Nanobody mutations against Protein C10

The target is Protein C10 from Lygus hesperus: MMSDPSIFTPETARAALNAILEALEQEDNAVKINEAKVGAGNDMLKVMQYVFPLIVQVEMDVIKKFGFTDTREGIIQFTQLIVSLEKEDDIVADLHSQVRGYYLPPVTISNDMGL

The starting binder is a nanobody, numbered sequentially like the target: QVQLVESGGGSVQAGGSLRLSCAASGQTFSISTMGWFRQAPGKEREGVAALFIRRGKIYYADSVKGRFTVSLDNAKNTVYLQMNSLKPEDTALYYCAADDGAFGRFFFEDWLQYWGQGTQVTVSA

All structures and outcomes here are computed rather than measured, with each mutation judged by how a model rates the predicted interface.

Round 1. What happens on mutating the binder's phenylalanine 106 to isoleucine, in CDR3? Result: The variant ranks lower than the starting design. Phe106 packs against target Arg72, Ile75 and Ile76, whereas with isoleucine the model cannot place the binder reliably. The broad ring may cover this patch better than a branched chain. The start remains the incumbent.

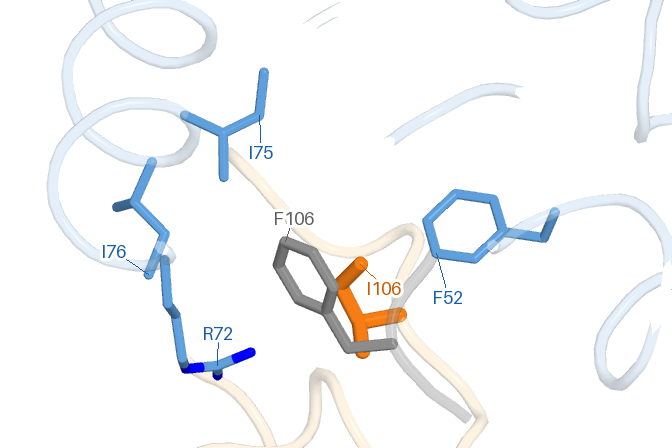
Phenylalanine 106 to isoleucine near target Arg72, Ile75 and Ile76, with the old side chain gray, the new one orange and target residues blue. Throughout, dashed lines are the polar contacts of just the one model drawn; the text counts only contacts that most of the models share.

Round 2. How does phenylalanine 108 to serine, also in CDR3, fare? Result: It scores above the incumbent and replaces it. The ring lies against target Met48, Gln49, Phe52, Pro53 and Val56, while serine touches only Gln49. Lost contact does not explain a gain, though a small residue may let the loop settle more comfortably.

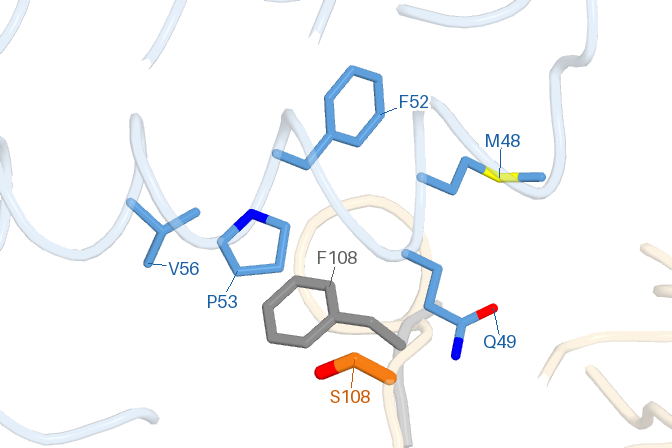
Phenylalanine 108 to serine, with target Met48, Gln49, Phe52, Pro53 and Val56.

Round 3. With Ser108 in place, what does phenylalanine 106 to isoleucine do? Result: It ranks far lower. The ring still rests on target Arg72, Ile75 and Ile76, and replacing it again leaves the pose uncertain. The incumbent stays.

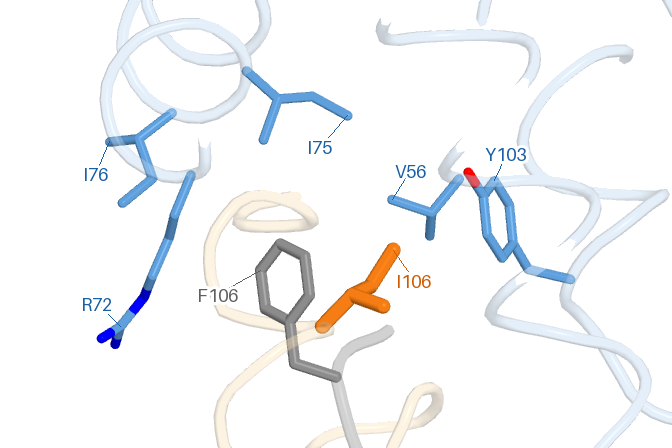
Phenylalanine 106 to isoleucine, with target Arg72, Ile75 and Ile76.

Round 4. What follows from alanine 50 to tryptophan in CDR2, together with aspartate 99 to tryptophan in CDR3? Result: The pair is predicted to be very harmful and is dropped. Ala50 only grazes target Leu45, and Asp99 forms a salt bridge with target Arg72. The variant has no dependable pose, which could reflect crowding, the lost charge pair or both.

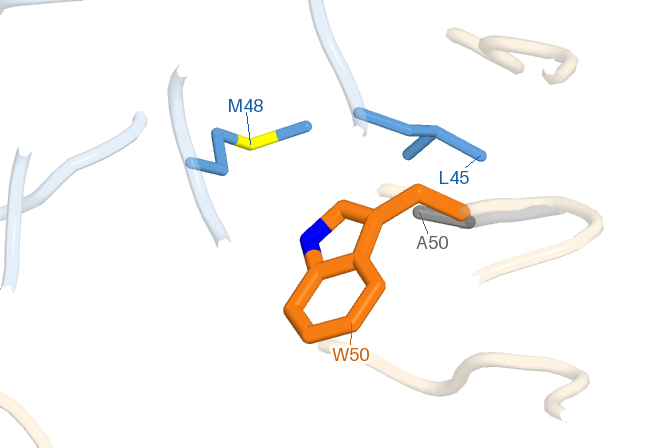
Alanine 50 to tryptophan, laid onto the earlier pose, near target Leu45 and Met48.

Round 5. How do phenylalanine 52 to leucine in CDR2 and arginine 105 to asparagine in CDR3 compare with the incumbent? Result: Together they score below it and are not kept. Leu52 retains target Met48 but loses Asp112 and Met113. Arg105 makes a salt bridge to target Glu59 and a hydrogen bond to Thr79, while the shorter, neutral asparagine merely rests on target Phe52. Either loss could matter.

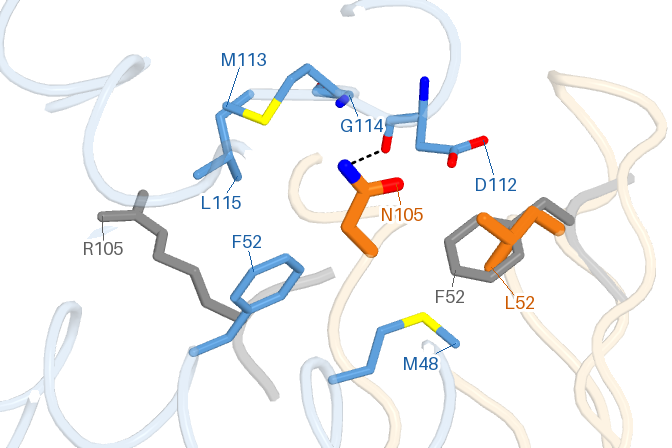
Arginine 105 to asparagine and phenylalanine 52 to leucine, with the old binder laid onto the new pose, near target Met48, Phe52, Asp112 and Met113.

Round 6. What about glycine 104 to methionine with phenylalanine 106 to aspartate, both in CDR3? Result: The variant ranks far lower and is discarded. Gly104 has only glancing contacts, Phe106 covers target Arg72, Ile75 and Ile76, and the variant cannot be placed with confidence. A charge probably suits those isoleucines poorly, but the methionine may contribute too.

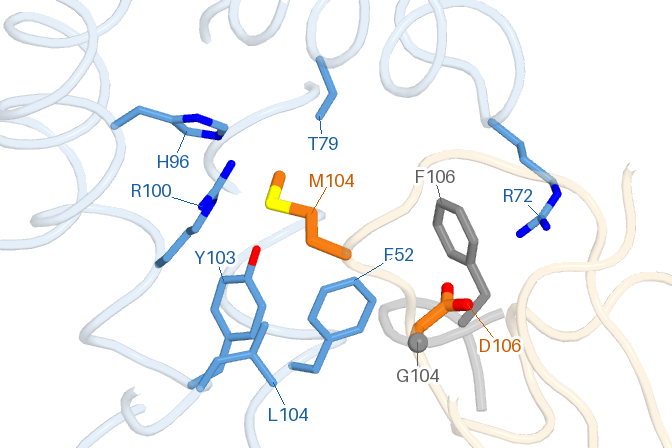
Phenylalanine 106 to aspartate and glycine 104 to methionine, near target Phe52, Arg72, Thr79 and Tyr103.

Round 7. What is the effect of arginine 55 to aspartate in CDR2, plus glycine 101 to asparagine in CDR3? Result: This design scores far above the incumbent and takes over. Position 55 gives up a salt bridge with target Asp112 and makes no lasting contact. Asn101 reaches target Ile76, where glycine had no steady partner. The new contact or a less flexible loop may help, but neither mutation is tested alone.

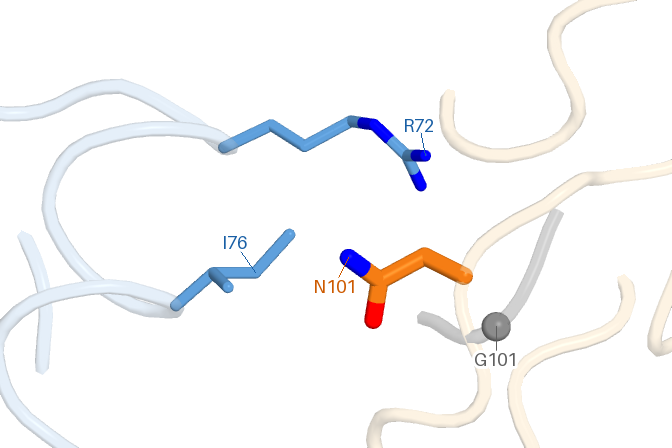
Glycine 101 to asparagine, with target Arg72 and Ile76.

Round 8. In this background, how does phenylalanine 106 to isoleucine fare? Result: It ranks higher and is carried forward. In the incumbent, Phe106 has moved to face target Phe52, Val56 and Tyr103. Isoleucine packs on target Phe52, Pro53 and Val56, and binder Phe107 gains a backbone hydrogen bond to target Met48. The branched chain seems to suit this hydrophobic patch better than the one it was offered in rounds 1 and 3.

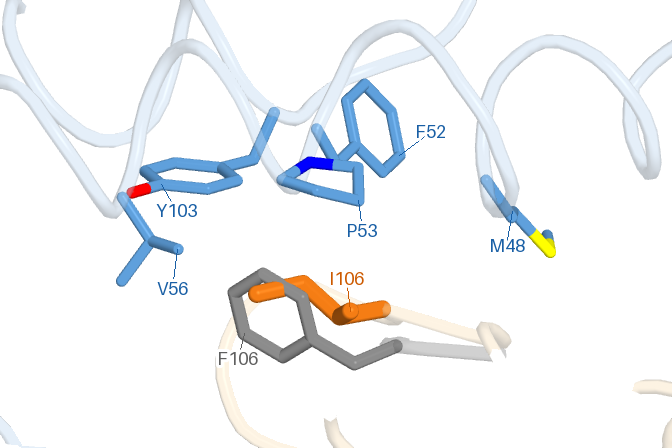
Phenylalanine 106 to isoleucine, with target Met48, Phe52, Pro53, Val56 and Tyr103.

Round 9. What comes of phenylalanine 29 to serine in CDR1 with glycine 104 to tyrosine in CDR3? Result: The pair is predicted to be helpful and joins the incumbent. Neither residue at 29 touches the target steadily. Where glycine made scant contact, Tyr104 packs against target Val56, Ile75, Arg100 and Tyr103 and hydrogen-bonds to Thr79. Binder Asp100 also gains a salt bridge with target Arg72. A ring with a polar tip plausibly suits this mixed surface, although its effect is not isolated.

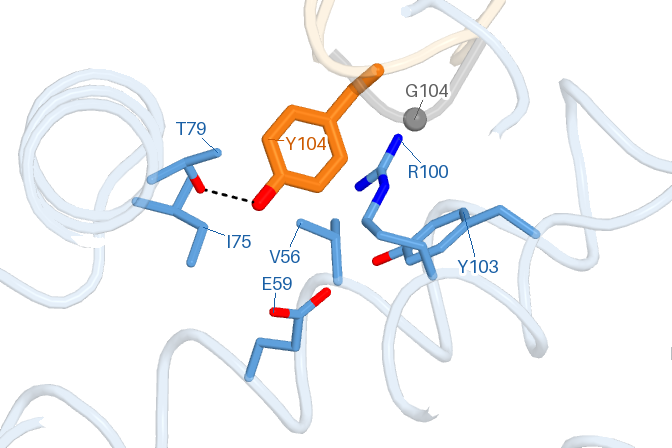
Glycine 104 to tyrosine, with target Val56, Ile75, Thr79, Arg100 and Tyr103.

Round 10. How does CDR3 respond to alanine 102 to leucine and phenylalanine 107 to threonine? Result: The variant falls far below the incumbent, which stays. Position 102 has no stable contact either way. Thr107 keeps the backbone hydrogen bond to target Met48 but loses the ring's packing on Leu45 and Met48. Threonine is probably too small and polar to cover them.

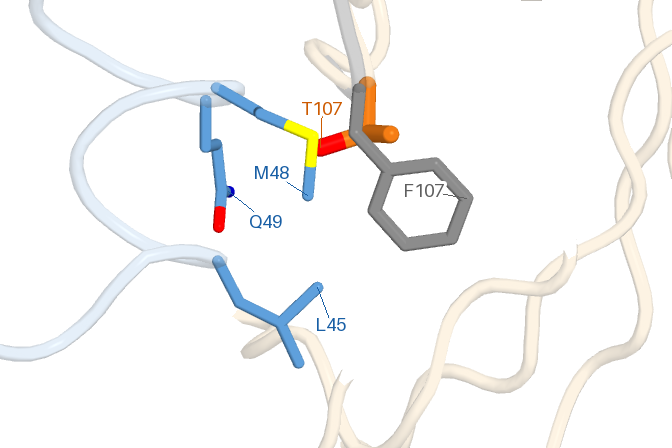
Phenylalanine 107 to threonine, with target Leu45, Met48 and Gln49.

Round 11. What do arginine 54 to glycine in CDR2 and isoleucine 106 to valine in CDR3 do? Result: They rank lower and are set aside. Position 54 has no regular partner before or after. Valine, one carbon smaller, keeps target Phe52 and Pro53 but misses Val56, and binder Phe103 and Tyr104 lose hold of target Arg100. The patch may need isoleucine's reach, though the glycine could also loosen CDR2.

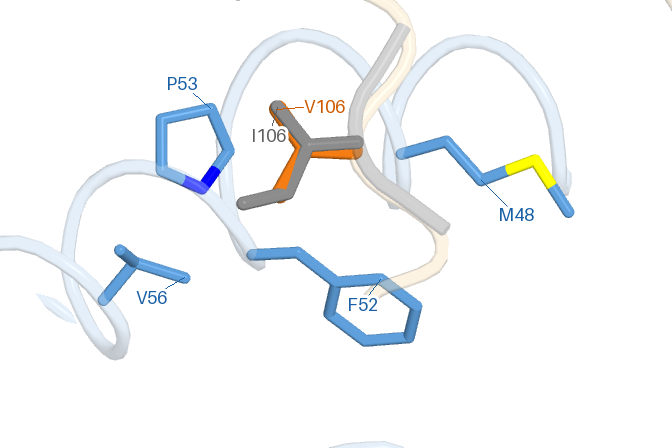
Isoleucine 106 to valine, with target Phe52, Pro53 and Val56.

Round 12. What happens with tyrosine 59 to arginine in CDR2 and tryptophan 111 to tyrosine in CDR3? Result: The pair is predicted to be harmful, so the incumbent stands. Arg59 keeps target Met44 and Leu45 and hydrogen-bonds to the Met113 backbone, but loses Met48. Tyr111 still touches target Arg72, without tryptophan's backbone hydrogen bond to it or its packing on Val56 and Ile75. Both mutations give up hydrophobic contact, a likely cost.

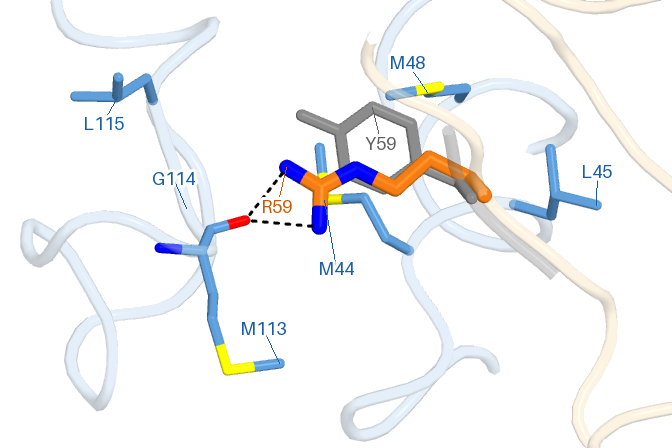
Tyrosine 59 to arginine, with target Met44, Leu45, Met48 and Met113.

Round 13. Where do tyrosine 104 to asparagine and arginine 105 to proline, both in CDR3, leave the design? Result: It ranks far lower, and neither is kept. Asn104 only brushes target Arg72, losing the tyrosine's broad packing and its bond to Thr79. Arg105 is by now marginal at the interface, while Pro105 packs on target Phe52 and Tyr103. The missing ring is a plausible cause, but proline may also distort the loop.

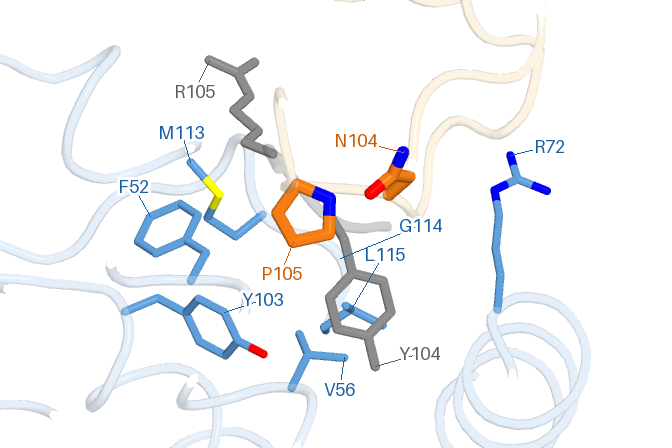
Tyrosine 104 to asparagine and arginine 105 to proline, near target Phe52, Val56, Arg72 and Tyr103.

Round 14. How do alanine 50 to valine in CDR2 and serine 108 to leucine in CDR3 fare? Result: They score far below the incumbent and are dropped. Val50 packs more fully on target Leu45, and Leu108 trades target Gln49 for Phe52, Pro53 and Val56. The pose shifts, breaking framework hydrogen bonds to target Gln49 and Tyr50. Leu108 may compete with Ile106 for the same patch, or Val50 may crowd the interface.

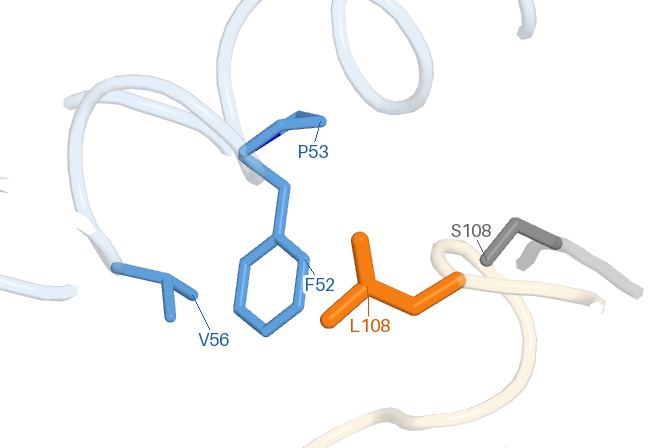
Serine 108 to leucine, with the old binder laid onto the new pose, near target Phe52, Pro53 and Val56.

Round 15. What about tyrosine 59 to lysine in CDR2 with asparagine 101 to glycine in CDR3? Result: The combination is predicted to be very harmful and is not adopted. Tyr59 covers target Met44, Leu45 and Met48, and Asn101 touches Ile76. Without them, no reliable pose emerges. A charged residue at 59 and a more flexible loop could each be responsible.

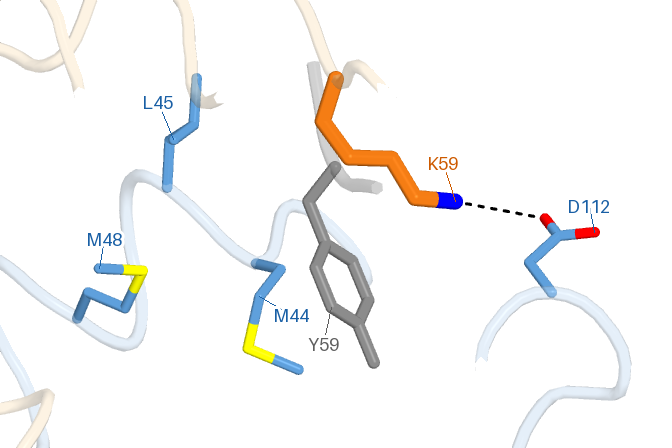
Tyrosine 59 to lysine, with target Met44, Leu45 and Met48.

Round 16. What is the effect of asparagine 101 to alanine and phenylalanine 107 to isoleucine, both in CDR3? Result: The variant ranks lower, leaving the incumbent in place. Ala101 still touches target Ile76, and Ile107 keeps the ring's contacts with target Leu45 and Met48 while adding Gln49. These contacts do not explain the drop, though elsewhere the binder loses packing on target Gln80 and Arg100 and a hydrogen bond to Asp43.

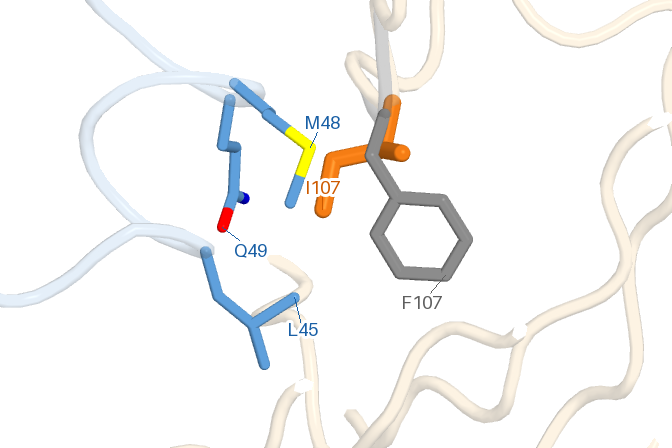
Phenylalanine 107 to isoleucine, with target Leu45, Met48 and Gln49.

The best design comes from round 9 and ranks far higher than the start, with a confidently predicted interface. It carries Ser29, Asp55, Asn101, Tyr104, Ile106 and Ser108: QVQLVESGGGSVQAGGSLRLSCAASGQTSSISTMGWFRQAPGKEREGVAALFIRDGKIYYADSVKGRFTVSLDNAKNTVYLQMNSLKPEDTALYYCAADDNAFYRIFSEDWLQYWGQGTQVTVSA

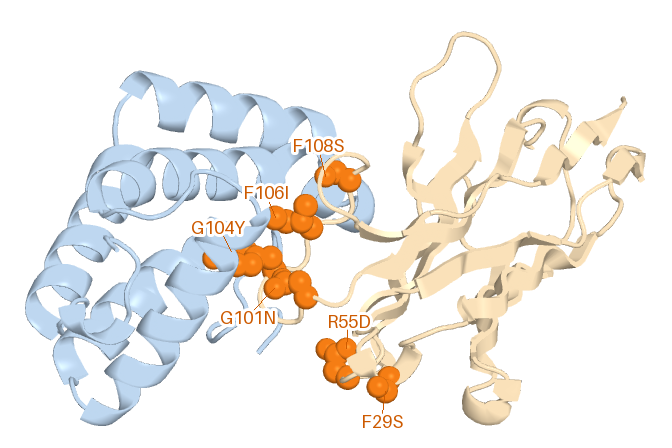
The final complex, with the target pale blue, the binder pale orange and side chains that differ from the start as orange spheres.

The predictions favor a binder that covers this target's hydrophobic helical surface with side chains of fitting size. They prefer aromatic Tyr59 and Phe107 over the target's Met44, Leu45 and Met48 patch, and Ile106 on target Phe52, Pro53 and Val56, with a small serine at 108. Tyr104 and Trp111 supply large rings against target Val56 and Ile75, while Asn101 and Phe103 meet target Ile76. Polar contacts border this core: binder Asp99 and Asp100 pair with target Arg72, Tyr104 bonds to target Thr79, and the framework bonds to target Asp43, Gln49 and Tyr50.

The predictions disfavor variants with added bulk at 50 or 108, a positive charge at 59, or smaller residues in place of the rings at 104, 107 and 111, though much of this evidence comes from paired mutations. At 106 the preference depends on the setting, and isoleucine is favored only once that position faces target Phe52 and Val56.